User: The target is a biotin/lipoyl-binding protein from Staphylococcus aureus.

Target sequence: MTVVVLLAIGIAGFYFWNKTTSYITTDNAKVNGDQIKIASPASGQIKSLNVKQGDKLDKGDKVATVTVQGQDGETKDMELKMPQKGTIAKLDGMEGSMVQAGNPIAYAYNLDDLYVTANIDEK

Starting minibinder sequence: DPDDPNKVNITMGLNDKGKFYIIIFFRGEPFIFLFKDPKKQLKEIVRIVLKIGNISKKKEKELLKLISEKIEKVLKGETVVFDIDVN

Backbone model:
């Protein structure tokens, strides 16, 4: 039986030195997933934020409405939608906040499509 | 609050395959774990949380009770989101 205490000591040192690859030395429960970023394609103000952390959404579900300025100088509302199925893990935006084009206002993961990073240095 | 430097933010739930997931944020950095039997793996879960947040081991007993309670809610079908102060 392997004792978790020895792993904890090694993991602490490894995390501080190399933050992106530390999962190699943990138990087999750690997984990776591609982060889904929900960003406005245009700069504007977040009019409504229709999700919260932990919400499970399908592709096309509404995440937010952003008010942007159109070419004629009039404002118009643009809906931001989920690009694929996922669970909201973090919100960076809040209602009334300004958002710059391309900056994410929410982050999600598809928790059914997770993978383990290869960590074998031996055959 | 995933960005609060003094808090570990935790999301727990079941995915569509029925597997228990944990998403941990500390200082904006995400960590994702899957567990087959979170009730039997409670100590492992708590120790991972303590390590990620650099939290004193003195809080282990408190966190065992808190996280066990949250796991029970998740097993009933809830998704829970909560913060743990690192002090």

Reply: Every structure and outcome here is a computed prediction, with nothing measured in a lab.

User: The binder's E44, in helix 1, sits near the like-charged D27 of the target. Does E to S at position 44 tend to improve or spoil binding?

Reply: It seems to do neither in the predictions, so the starting design remains the baseline. S44 only grazes the target's Y23 and D27. The repulsion it removes probably costs little.

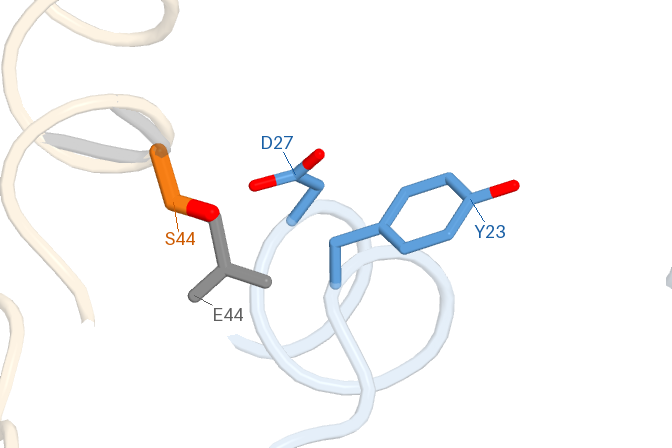
E to S at position 44 near target Y23 and D27, with the old side chain gray, the new one orange and target residues blue. Each close-up shows one of several predicted models, with close polar atoms joined by dashes; the text follows the consensus of the predictions, so the two can differ.

User: The binder's T11, in strand 1, hydrogen-bonds to the target's Q53. Following T to I at position 11, how does it compare with the baseline?

Reply: It is predicted to bind better and becomes the baseline. I11 gives up the hydrogen bond but packs against Q53 and A89. The added nonpolar contact likely outweighs a bond that water can also supply.

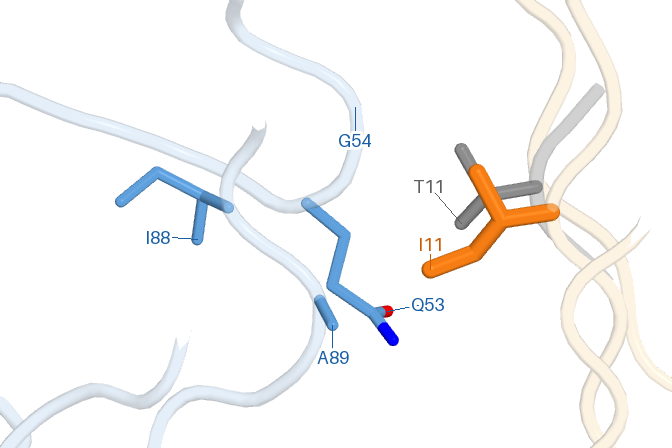
T to I at position 11, with target Q53, G54, I88 and A89.

User: The binder's I23, in strand 2, rests against the target's L111. Gain, loss or no change from I to Q at position 23?

Reply: A large predicted loss. The binder shifts, and Q23 packs on the target's A89 and hydrogen-bonds to its backbone. A polar amide may be a poor fit in this hydrophobic patch, even with a bonding partner.

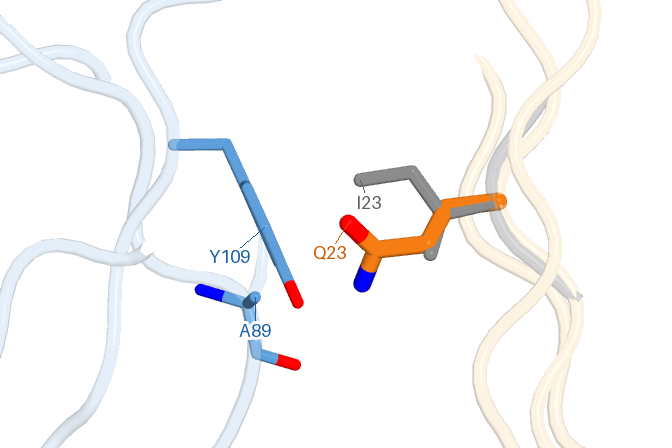
I to Q at position 23, with target A89 and Y109.

User: The binder's I11 lies against the target's Q53 and A89. Is binding enhanced by I to A at position 11?

Reply: No, predicted binding is greatly diminished. A11 hardly reaches Q53 and loses A89. With neither threonine's hydrogen bond nor isoleucine's bulk, alanine apparently has little to offer here.

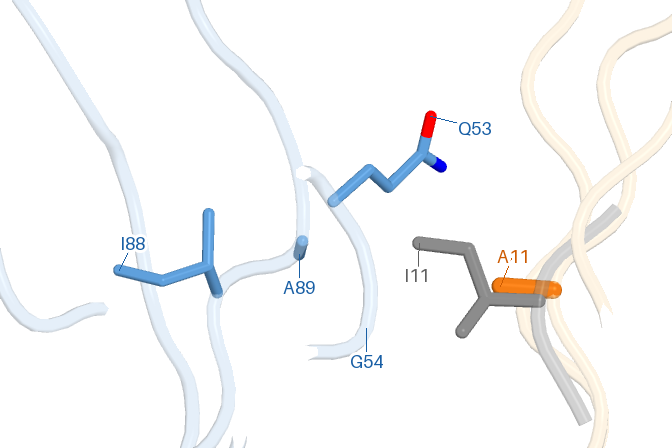
I to A at position 11, with target Q53, G54, I88 and A89.

User: The binder's F35, in strand 3, has no stable target contact, and its K51, in helix 1, just brushes the target's T25. True or false: F to E at position 35 with K to Y at position 51 would cost some binding.

Reply: False; predicted binding is retained, and the baseline stays. E35 skims the target's D27, and Y51 makes no lasting contact. Both seem peripheral in this pose, though opposing effects could cancel.

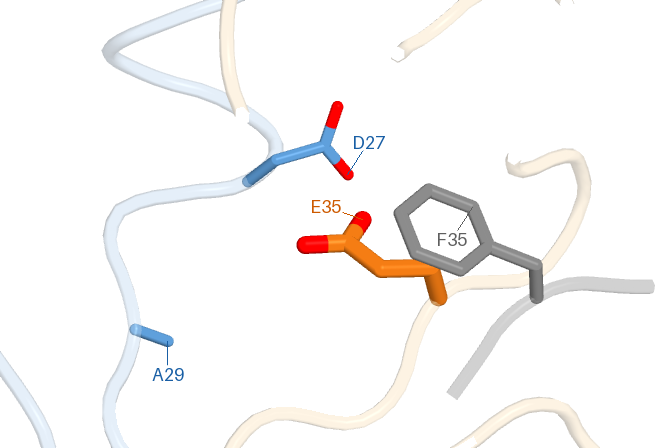
F to E at position 35, with target D27 and A29.

User: The binder's loop residue K17 hydrogen-bonds to the target's D112, both through its own backbone and to that of D112. Does K to R at position 17 help or hurt?

Reply: Neither, as modelled. R17 keeps the bond to the D112 backbone and loses the one from its own. Arginine preserves length and charge, which may make it an easy swap.

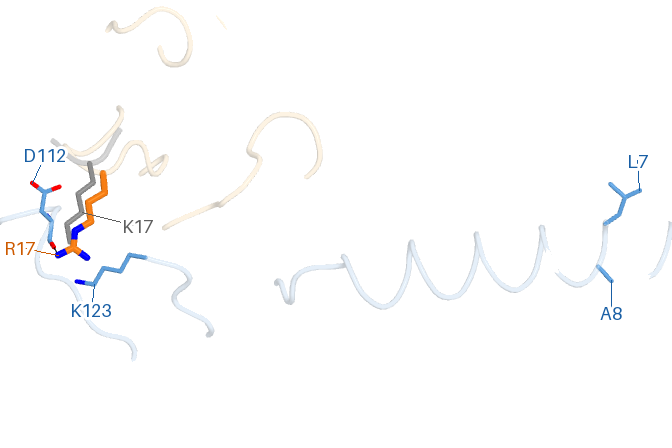
K to R at position 17, with target L7, A8, D112 and K123.

User: And following K to H at position 17, starting from those same bonds to D112, how does the binder compare?

Reply: It is expected to bind comparably, so K17 stays. The binder repositions, and H17 leans on D112 without either hydrogen bond. This suggests that lysine's particular bonds are dispensable.

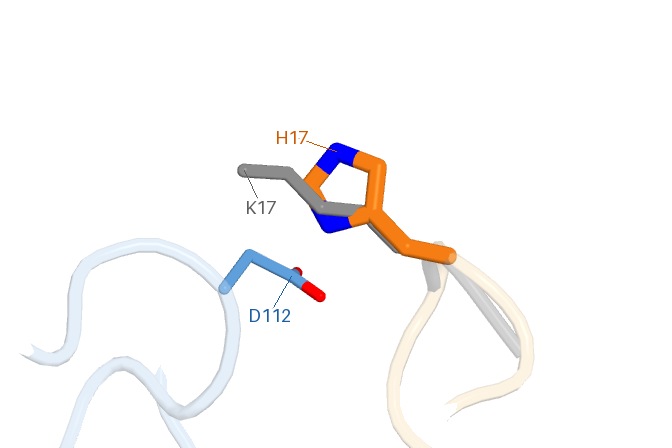
K to H at position 17, with target D112.

User: In the current baseline, the binder's E44 has no consistent contact with the target. Gain, loss or no change from E to M at position 44?

Reply: No change is predicted, and the baseline stands. M44 reaches the target's I120 as the pose moves. That hydrophobic contact may be too peripheral to matter.

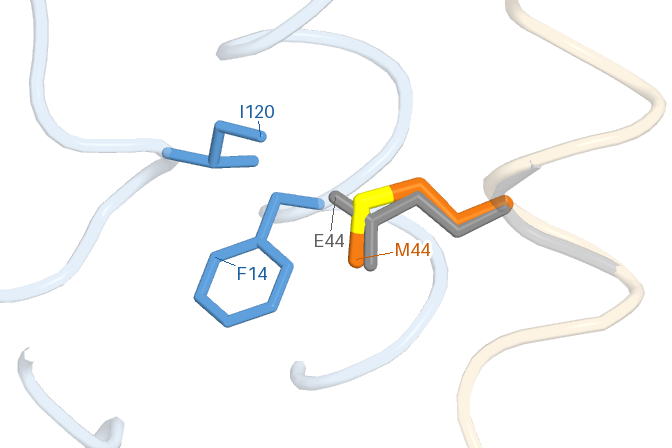
E to M at position 44, with target F14 and I120.

User: The binder's I32, in strand 3, pairs backbone to backbone with the target's V31 and packs on V31 and Y109, while E44 has no firm contact. Is binding enhanced by I to M at position 32 together with E to S at position 44?

Reply: Yes, predicted binding is enhanced, and both changes enter the baseline. M32 keeps those contacts and adds the target's N32, while S44 stays clear. The pose adjusts, and the binder's I23 leaves L111. Methionine's flexible reach may help, since S44 alone was neutral earlier, but no variant tests M32 by itself.

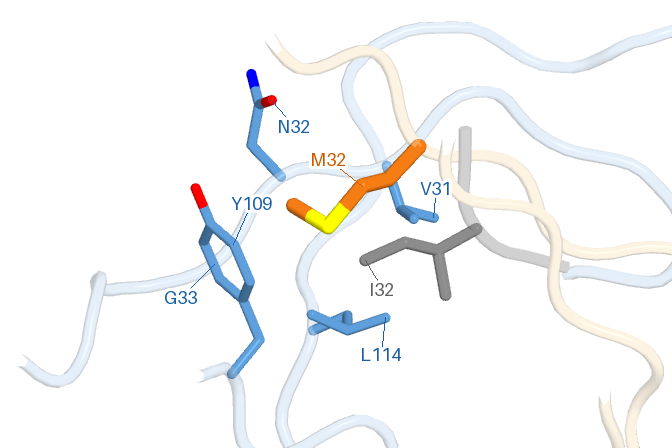
I to M at position 32, with target V31, N32, G33, Y109 and L114.

User: The binder's L34, also in strand 3, shares a backbone hydrogen bond with the target's A29 and packs on V31 and L114. True or false: L to P at position 34 would cost some binding.

Reply: True, and the computed loss is large. P34 touches A29 and V31, but the backbone bond is gone. The binder's M32 takes over L114, and its K17 loses a bond to D112. Proline lacks an amide hydrogen and fits strands poorly, so it probably disrupts the pairing.

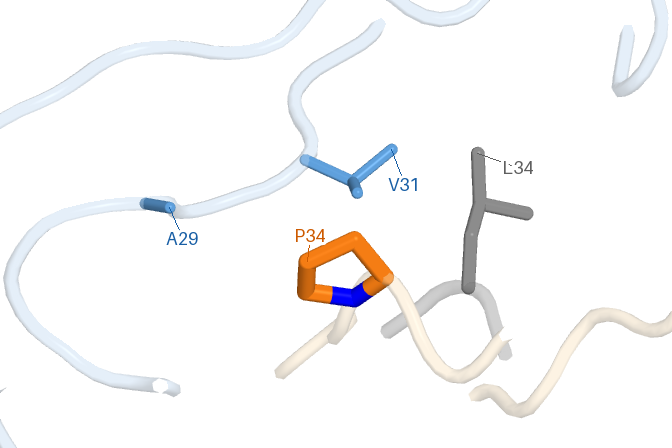
L to P at position 34, with target A29 and V31.

User: The binder's N15, in strand 1, hydrogen-bonds to the backbone of the target's L111 and packs on L111 and D112. Does N to V at position 15 tend to improve or spoil binding?

Reply: It spoils predicted binding badly. V15 keeps only the packing on L111, and the binder's K17 loses both bonds to D112. Those seemed dispensable with histidine at 17, so the likelier cause is the missing asparagine amide, which may anchor this region.

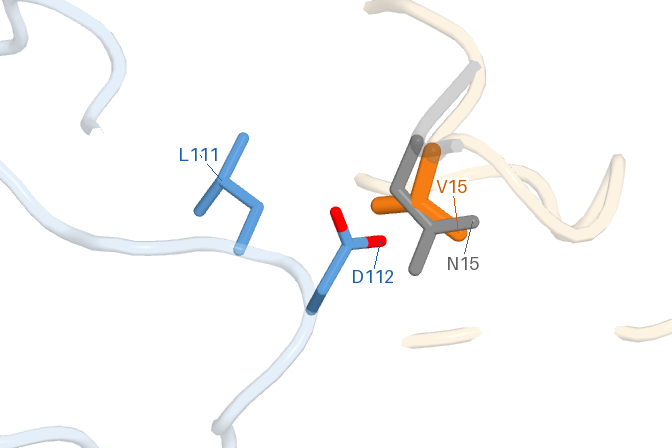
N to V at position 15, with target L111 and D112.

User: The binder's loop residue K36 packs on the target's D27, and its backbone hydrogen-bonds to the D27 backbone and to N28. How does K to Y at position 36 compare with the baseline?

Reply: It is predicted to bind worse. Y36 holds no steady contact, and the binder shifts. Its I23 regains L111, its M32 trades V31 for L114, and its K17 drops a bond to D112. The ring may keep the backbone from settling against this acidic target loop.

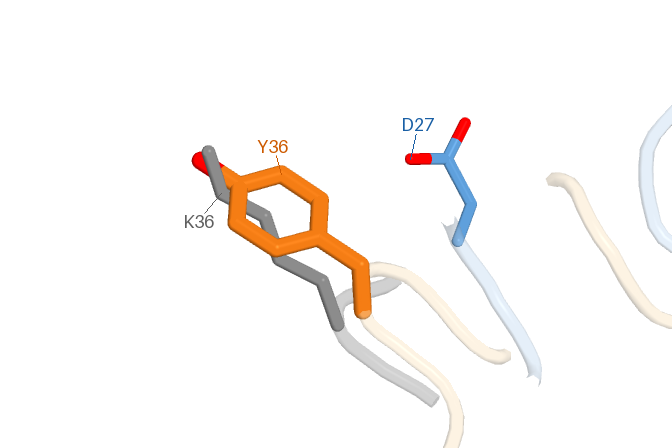
K to Y at position 36, with target D27.

User: The binder's N9, in strand 1, hydrogen-bonds to the target's Q53, and its V81, in strand 4, packs on that same residue. Gain, loss or no change from N to Y at position 9 with V to S at position 81?

Reply: A large predicted loss. No reliable binding arrangement emerges, so the new contacts are unknown. Disturbing two partners of Q53 at once may be too much, but neither change can be singled out.

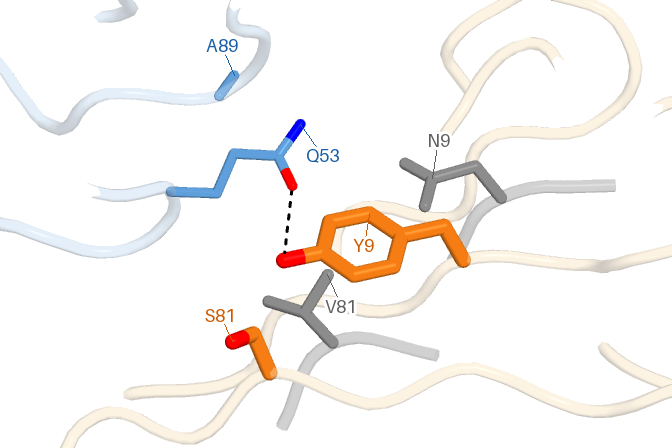
N to Y at position 9 and V to S at position 81, with target Q53 and A89.

User: The binder's K36 still holds the target's D27 and N28. Is binding enhanced by K to F at position 36?

Reply: No, it is diminished in the predictions. F36 scarcely meets D27 and loses the backbone bonds, although the binder's D16 gains packing on the target's K56. Both aromatics do worse, suggesting that lysine's flexibility or positive charge suits this spot.

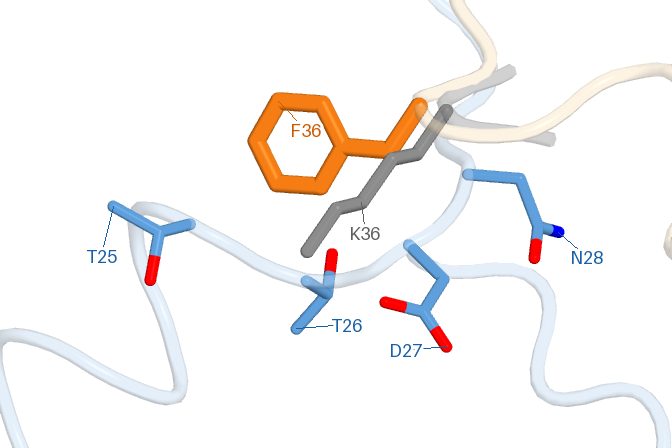
K to F at position 36, with target T25, T26, D27 and N28.

User: The binder's F33, in strand 3, lies against the target's K30 and I120. True or false: F to V at position 33 would cost some binding.

Reply: True, predicted binding falls. V33 keeps only I120, even though the binder's F31 picks up K30 and its Q41 hydrogen-bonds to the target's N28. Valine is probably too short to span both of the ring's partners.

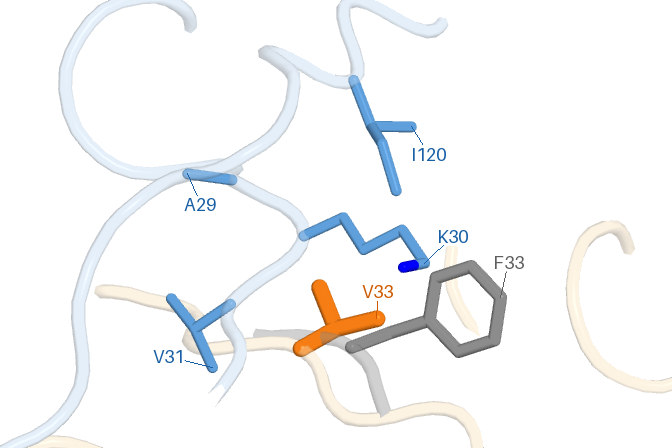
F to V at position 33, with target A29, K30, V31 and I120.

User: Starting again from F33 against K30 and I120, does F to Y at position 33 help or hurt?

Reply: It improves predicted binding and becomes the baseline. Y33 packs on the same two residues, so the contacts don't explain the gain. Its hydroxyl might suit the polar surroundings of K30.

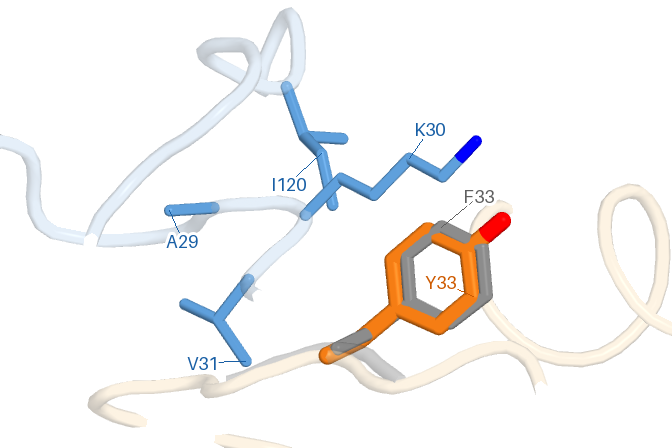
F to Y at position 33, with target A29, K30, V31 and I120.

User: Which design is best overall, and what does this target want?

Reply: The best carries T to I at position 11, I to M at position 32, F to Y at position 33 and E to S at position 44. It is predicted to bind far better than the start, with a confidently modelled interface.

Final sequence: DPDDPNKVNIIMGLNDKGKFYIIIFFRGEPFMYLFKDPKKQLKSIVRIVLKIGNISKKKEKELLKLISEKIEKVLKGETVVFDIDVN

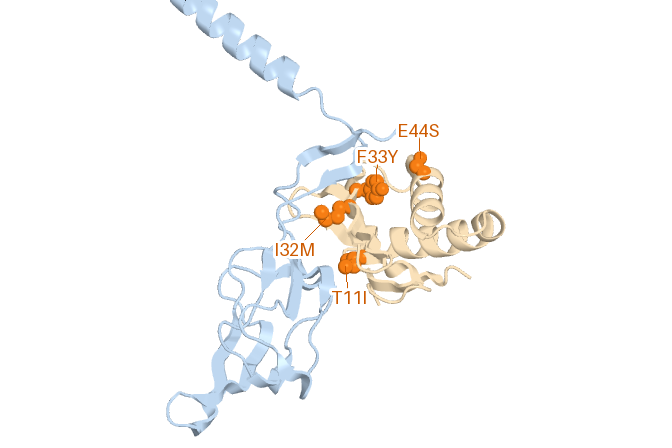
The final complex, with the target pale blue, the binder pale orange and the side chains that differ from the start as orange spheres.

The predictions favor a binder whose backbone, at positions 32, 34 and 36, pairs with the target's V31, A29 and D27. Along that stretch they favor a hydrophobic residue at 32, possibly methionine, an aromatic at 33 across the target's K30 and I120, tyrosine best, leucine at 34 and lysine at 36. Elsewhere they favor isoleucine at 11 against the target's Q53 and A89, isoleucine at 23, and asparagine at 15 bonding to the target's L111 backbone. Binder positions 17 and 44 appear tolerant.

They argue against a small side chain at 11 or 33, valine at 15, glutamine at 23, proline at 34, an aromatic at 36, and pairing tyrosine at 9 with serine at 81.